# Side-chain changes in a minibinder against a bacterial DUF2218 protein

The target was a bacterial DUF2218 domain-containing protein, possibly represented here by a single domain. Its site was a largely helical surface where arginines and histidines lay beside nonpolar residues and an adjoining loop.

Target sequence: MTLLAAHARVATPTPERYVTRLCKHFAHKVEVERDEGHGRIAFPFGTCTLDAEPDTLVMRVEGDDAEAVSRLEDVVTRHLHGFVPAGESLAVTWTAA

Starting minibinder, 81 residues: SRREAIRRARAFLDEANRELERAGRTPEAKRRILREIEEYVRANREAAVALLREEPGLDPERVENATAAELAEISYNLFII

Computed backbone of the complex, before any changes:
């Protein structure tokens, strides 16, 4: 069984803030493992990892098929945008691995 | 009570998730779910706002002055998986 993957590198001065917000948000719903600047979110349909790098949030998703990966991309992107402050925006572009 | 209202709003969103899954997650189903959330928000604004205000890190200004349509989008973005 081969996992499919995608990643997105999001330019932001506060990548750690987004790792924290996303992990805390999803911990109400699914299993989340968190370390400083790193998070792993285990959805029923696949896995997302988050890493804070200098001025960059790195998001990675893995799923069993293209539909699962697309769902992970959509869920993670929408939830990220929910935490962006008023008047700001983040550009998210997913690249297949 | 406030806690009871929040629980009911969360239950509504959980059912919306299940409904979307049953419908096959098509663009049409997503649009319908968003409309249903908006209808819920119009009828239950205080509960919807209370639920969103429990979310740490959500800008309070995005919620306090939002239209029902805006609250529905925020709710969809944060709760529909």
């Amino acid at each position: 069984m081969t996992l499919l993957a995608a990643h997105a590198r999001v330019a932001t001065p506060t990548p750690e803030r987004y790792v924290t917000r996303l992990c805390k948000h999803f911990a109400h719903k699914v299993e989340v493992e968190r370390d400083e600047g790193h998070g792993r979110i285990a959805f029923p349909f696949g896995t997302c990892t988050l890493d804070a790098e200098p001025d960059t949030l790195v998001m990675r998703v893995e799923g069993d098929d293209a539909e699962a990966v697309s769902r992970l991309e959509d869920v993670v992107t929408r939830h990220l945008h929910g935490f962006v402050p008023a008047g700001e925006s983040l550009a998210v572009t997913w690249t297949a691995a | 009570s406030r806690r009871e209202a929040i629980r009911r709003a969360r239950a509504f969103l959980d059912e919306a998730n299940r409904e979307l899954e049953r419908a096959g997650r098509t663009p049409e189903a997503k649009r319908r779910i968003l409309r249903e959330i908006e209808e819920y928000v119009r009828a239950n604004r205080e509960a919807a706002v209370a639920l969103l205000r429990e979310e740490p890190g959500l800008d309070p200004e995005r919620v306090e002055n939002a239209t029902a349509a805006e609250l529905a989008e925020i709710s969809y973005n944060l709760f529909i998986i």

All structures and binding effects described here were computed rather than measured, so however plausible, they remain predictions. Each variant was built from and compared with the best design so far, called the template. Changes were always in the binder, and target residues are identified as such.

(1) Asparagine 77, in the binder's fourth helix, was changed to proline. Asn77 had rested against target Arg78 and formed a backbone hydrogen bond to target His79. In the model, the change seemed highly unfavorable to binding. No reliable bound arrangement emerged, possibly because proline distorted the helix or because the asparagine side chain itself was needed.

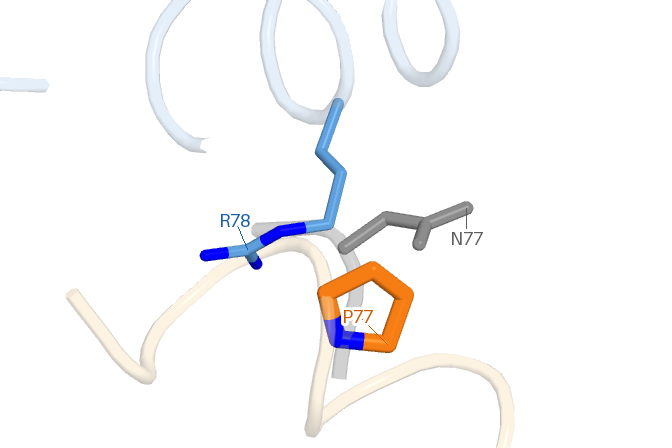
Asparagine 77 to proline beside target Arg78, with the old side chain in gray, the new in orange and the target in blue. Dashes in these pictures mark polar contacts in a single prediction; some don't hold up in repeat predictions, and the text doesn't count them.

(2) Leucine 58, a loop residue that grazed target Gly82 and Phe83, was changed to serine. In this variant, predicted recognition of the target was poorer. The binder could not be placed with confidence. A small polar side chain may have been ill suited to this nonpolar patch.

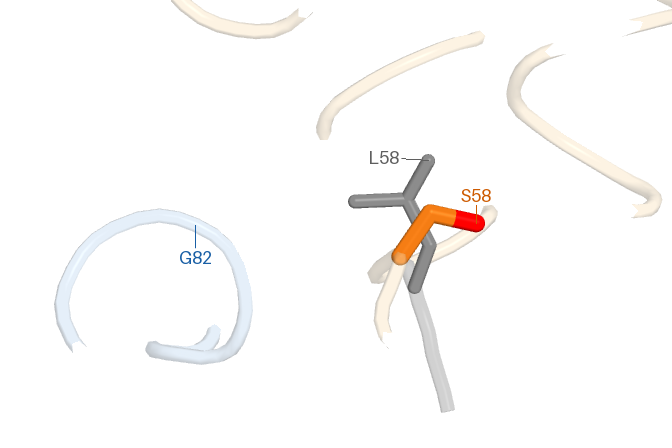
Leucine 58 to serine, with target Gly82.

(3) Proline 56, in the third helix, was changed to alanine. Pro56 had made only marginal contact with target Arg21 and Phe83. With the change applied, binding was expected to strengthen, and the variant became the template. Ala56 and Gly57 formed backbone hydrogen bonds to target Arg21, and Leu58 settled against target Phe83, while Glu55 lost its contacts with target His25 and Phe83. Removing the proline ring probably freed this stretch of backbone to shift.

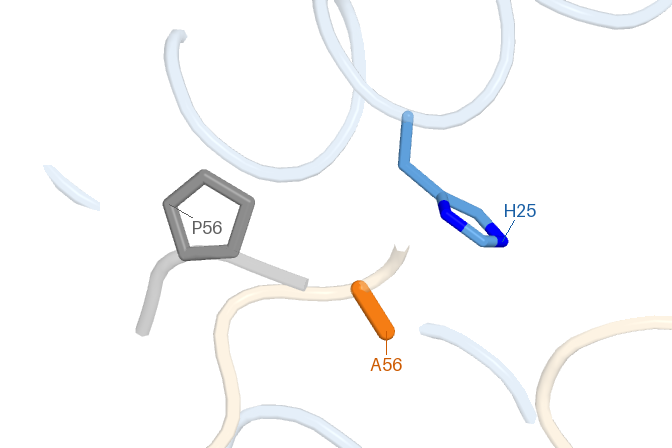
Proline 56 to alanine, with target His25 and the old binder laid onto the new pose.

(4) Leucine 58, now lying against target Phe83, was changed to valine. Built from the new template, this variant was predicted to be the stronger binder and was carried forward. Val58 only brushed target Arg21 and Gly82, but Asp59 gained contact with target Pro85 and a hydrogen bond to the backbone of target Ala86, which Glu61 also touched. A shorter side chain that was still nonpolar may have seated the loop better.

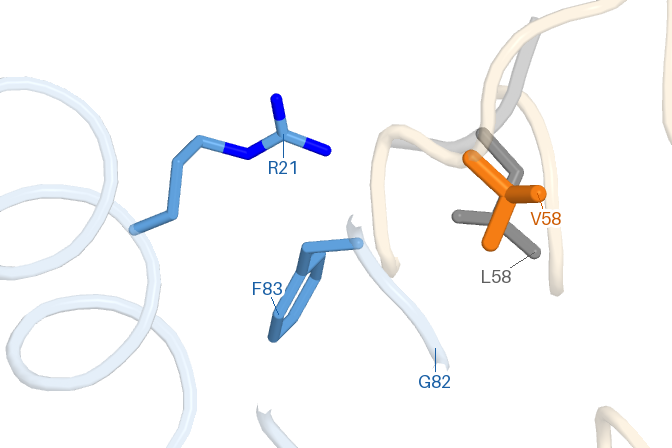
Leucine 58 to valine, with target Arg21, Gly82 and Phe83.

(5) Tyrosine 76, in the fourth helix, was changed to phenylalanine. Tyr76 had lain against target Arg78 and made a backbone hydrogen bond to it. The binder bearing this change was predicted to engage the target less tightly than the template did. Phe76 kept both interactions, so the contacts did not explain the cost of removing the hydroxyl.

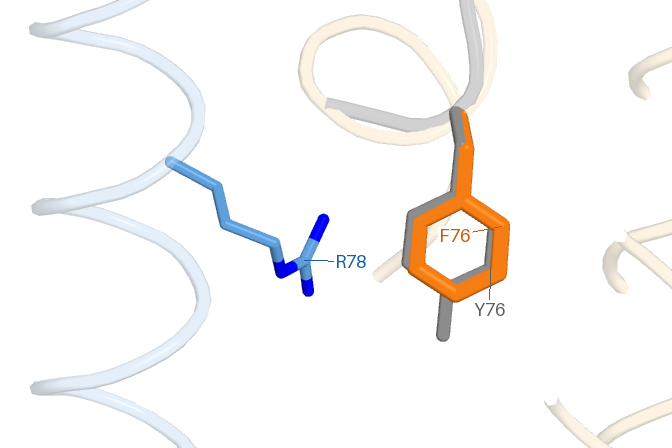
Tyrosine 76 to phenylalanine, with target Arg78.

(6) Arginine 25 was changed to alanine. This loop residue had leaned on target Arg71, with its positive charge near those of target Arg71 and Arg78. The variant was computed to be a much weaker binder than the template. Ala25 made no lasting contact with the target. Losing the long side chain apparently cost more than any relief of charge repulsion returned.

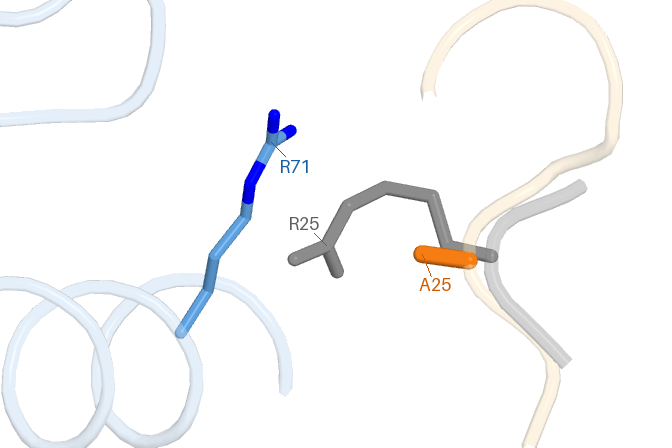
Arginine 25 to alanine, with target Arg71.

(7) Tyrosine 76, which both touched and hydrogen-bonded to target Arg78, was changed to asparagine. Placed in the template, the change appeared strongly unfavorable to predicted binding. Asn76 retained the backbone hydrogen bond but no longer lay against the arginine. An aromatic ring probably offered that side chain a broad surface that a small amide could not.

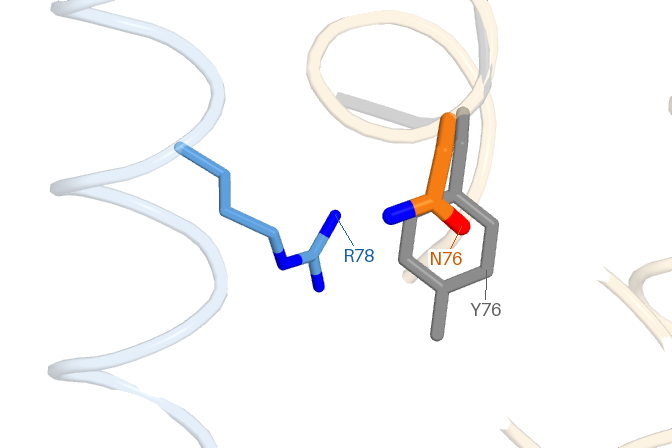
Tyrosine 76 to asparagine, with target Arg78.

(8) Asparagine 77, in contact with target Arg78 and His79, was changed to leucine. Modelled recognition of the target was far poorer in this variant, and no dependable complex was obtained. Leucine suits helices, so helix disruption alone was unlikely to explain both this result and that for proline. The position seemed to need the compact, polar asparagine.

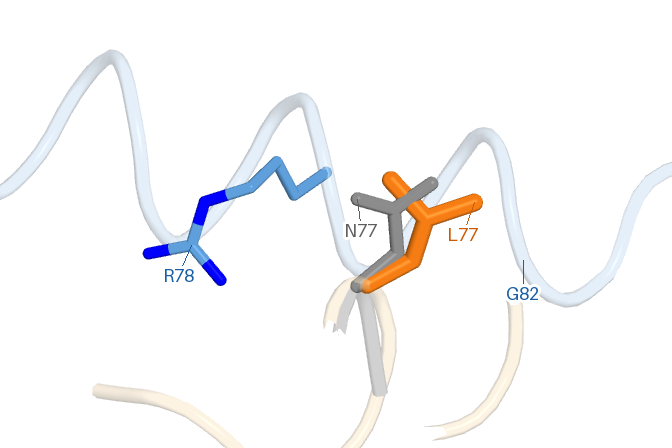
Asparagine 77 to leucine, with target Arg78 and Gly82.

(9) Glutamate 61 to alanine was combined with isoleucine 74 to leucine. Glu61, in the loop, had rested on target Ala86, whereas Ile74, in the fourth helix, had no consistent target contact. With both applied, binding was expected to strengthen, and the pair entered the template. Ala61 only skimmed target Ala86, and Leu74 just reached target Gly82. These faint contacts did not account for the gain, and neither change could be credited alone.

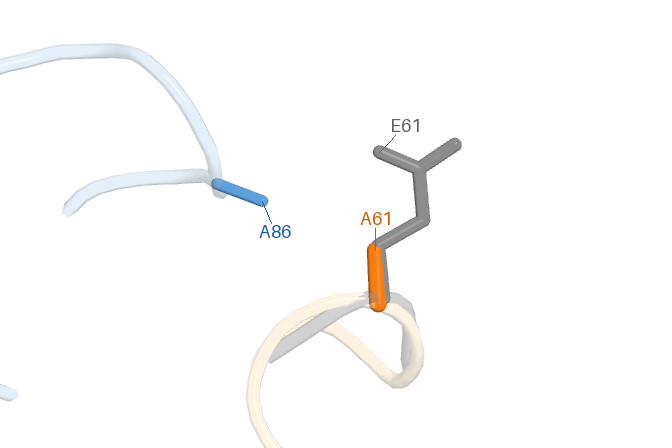
Glutamate 61 to alanine, with target Ala86.

(10) Aspartate 59 was changed to proline. From the loop, Asp59 had touched target Pro85 and hydrogen-bonded to the backbone of target Ala86. Set against the template, the variant was predicted to be by far the weaker binder. Its position on the target was uncertain. Proline lacks a hydrogen-bonding side chain and restricts the backbone, and either property could have unseated the loop.

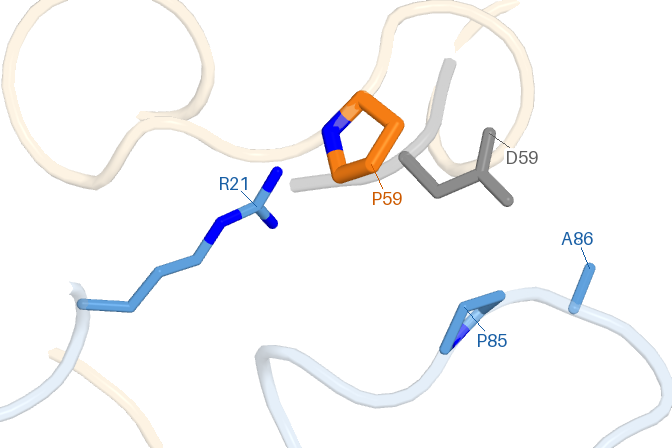
Aspartate 59 to proline, with target Arg21, Pro85 and Ala86.

(11) This variant combined leucine 20 to tyrosine, glutamate 54 to aspartate and tyrosine 76 to phenylalanine. Leu20 and Glu54, in the first and third helices, had no stable target contacts, while Tyr76 lay on target Arg78. The binder bearing all three was predicted to engage the target more tightly than the template did, and replaced it. Tyr20 and Asp54 stayed off the interface, and Phe76 kept the tyrosine's contacts. Arg25 was no longer near the like charge of target Arg78, and Asn77 lost a backbone hydrogen bond to that residue. Because Phe76 alone had been unfavorable in an earlier template, the gain may have depended on its companions or the altered background.

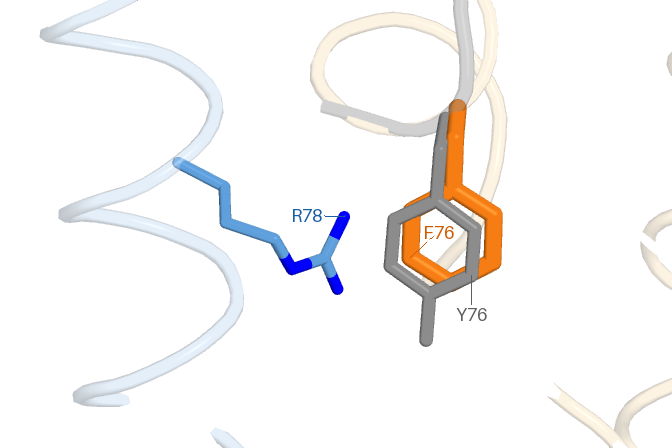
Tyrosine 76 to phenylalanine, shown beside target Arg78.

(12) Glutamate 21 to leucine, aspartate 59 to asparagine and leucine 78 to proline were made together. Glu21, in the first helix, had formed a salt bridge with target Arg71, and Asp59 had met target Pro85 and Ala86. Leu78, in the fourth helix, had nestled against target His79, Gly82 and Phe83, with backbone hydrogen bonds to target His25 and His79. The variant was computed to be a far weaker binder than the template, and it had no well-defined placement. Loss of the salt bridge, a neutralized loop residue and a distorted helix were all plausible causes, but could not be separated.

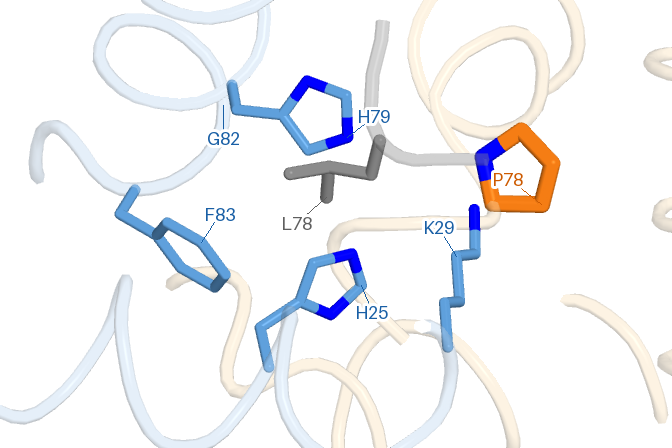
Leucine 78 to proline, with the variant laid onto the earlier design's pose beside target His25, Lys29, His79, Gly82 and Phe83.

(13) Phenylalanine 76 to glutamate was paired with isoleucine 81 to proline. Phe76 had lain on target Arg78, and the terminal Ile81 had covered target Phe45 and Val75 while forming a backbone hydrogen bond to target Arg71. Together, the changes seemed highly unfavorable to modelled binding. No trustworthy bound structure resulted. Any attraction between glutamate and the arginine probably failed to offset the loss of two large nonpolar side chains, though the share of each was unknown.

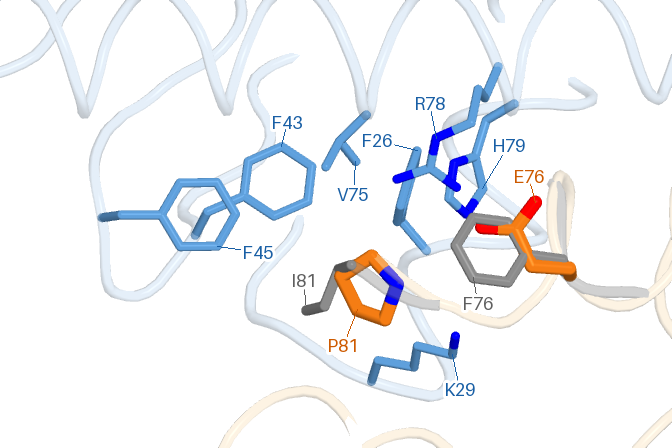
Isoleucine 81 to proline and phenylalanine 76 to glutamate, with the variant laid onto the earlier design's pose near target residues including Phe45, Val75 and Arg78.

(14) Glutamate 21 to lysine was paired with leucine 78 to asparagine. Glu21 had bridged to target Arg71, and Leu78 had sat against target His79, Gly82 and Phe83. In this variant, predicted recognition was much poorer, and the binder's orientation was unresolved. Lysine likely turned an attraction into a repulsion, while asparagine brought a polar group to a largely nonpolar patch. Either or both could have been responsible.

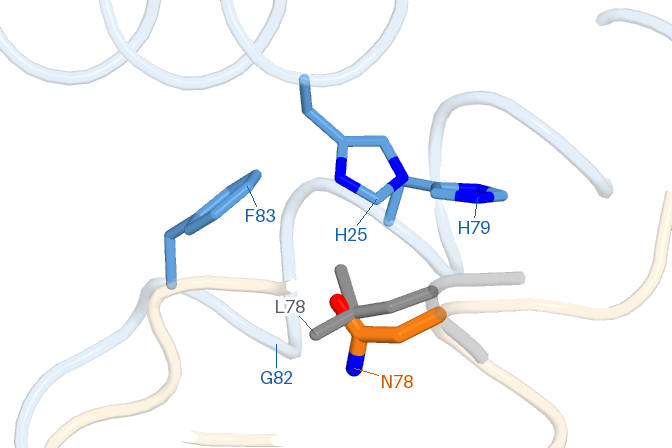
Leucine 78 to asparagine, with target His25, His79, Gly82 and Phe83.

(15) Isoleucine 80, in the binder's tail, was changed to tyrosine. Ile80 had formed a backbone hydrogen bond to target Arg78. With the change applied, binding was expected to weaken. Tyr80 kept the bond and also pressed against the arginine. Leu74 gained contact with target Gly82, and Asn77 formed a backbone hydrogen bond to target Arg78 as Phe76 lost its own. Phe79 lost its backbone bond to target Lys29, whose positive charge now lay near Arg10. The bulky ring may have shifted the interface at a net cost.

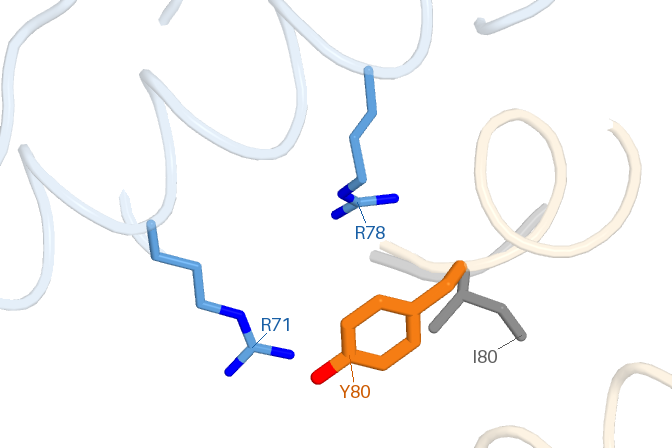
Isoleucine 80 to tyrosine, with target Arg71 and Arg78.

(16) Arginine 10, which reached from the first helix to target His28, was changed to lysine. The variant was essentially no different from the template in predicted binding and was not adopted. Lys10 made no persistent target contact, suggesting that the contact with target His28 had contributed little.

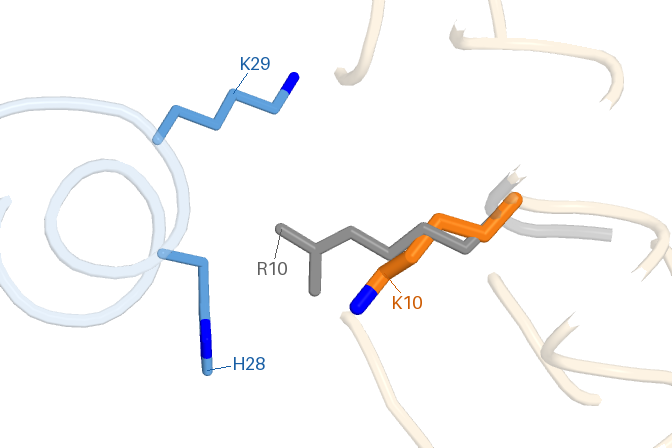
Arginine 10 to lysine, with target His28 and Lys29.

The best design overall was variant 11, which had a confidently modelled interface and was predicted to bind far better than the starting design. It carried leucine 20 to tyrosine, glutamate 54 to aspartate, proline 56 to alanine, leucine 58 to valine, glutamate 61 to alanine, isoleucine 74 to leucine and tyrosine 76 to phenylalanine.

Final sequence: SRREAIRRARAFLDEANREYERAGRTPEAKRRILREIEEYVRANREAAVALLRDEAGVDPARVENATAAELAELSFNLFII

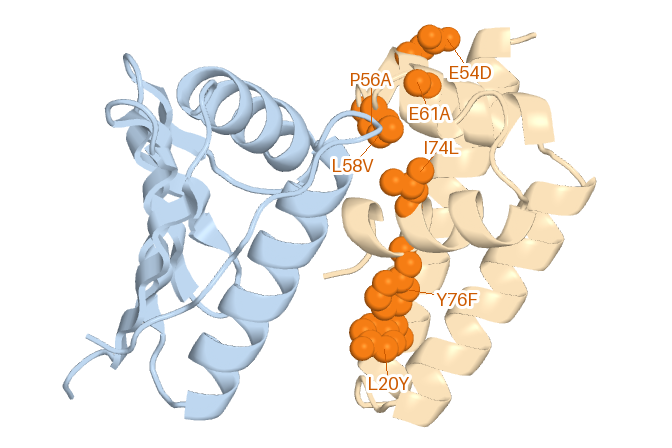
The whole final complex, with the target in pale blue, the binder in pale orange and side chains that differ from the start as orange spheres.

The predictions favored a binder whose last residues combined backbone hydrogen bonds with close side-chain fit: an aromatic ring at 76 and asparagine at 77 against target Arg78, leucine at 78 on target His79, Gly82 and Phe83, phenylalanine at 79 on target His25, and isoleucine at 81 on target Phe45 and Val75. Target Arg71 was met by the acidic Glu21 and the long Arg25, which in the final model also formed a salt bridge with target Glu67. The case for positions 21, 78 and 81 rested on contacts and combined changes, and that for 79 on contacts alone.

Around the binder's loop, the predictions favored alanine at 56 and valine at 58, with Gly57 bonded to target Arg21, and with Asp59 and the untested Arg62 hydrogen-bonded to the target backbone between His81 and Ala86. They disfavored proline at 56, 59 or 77, small polar residues at 58 or 76, leucine at 77, tyrosine at 80, and trimming Arg25 to alanine despite its like-charged neighbors.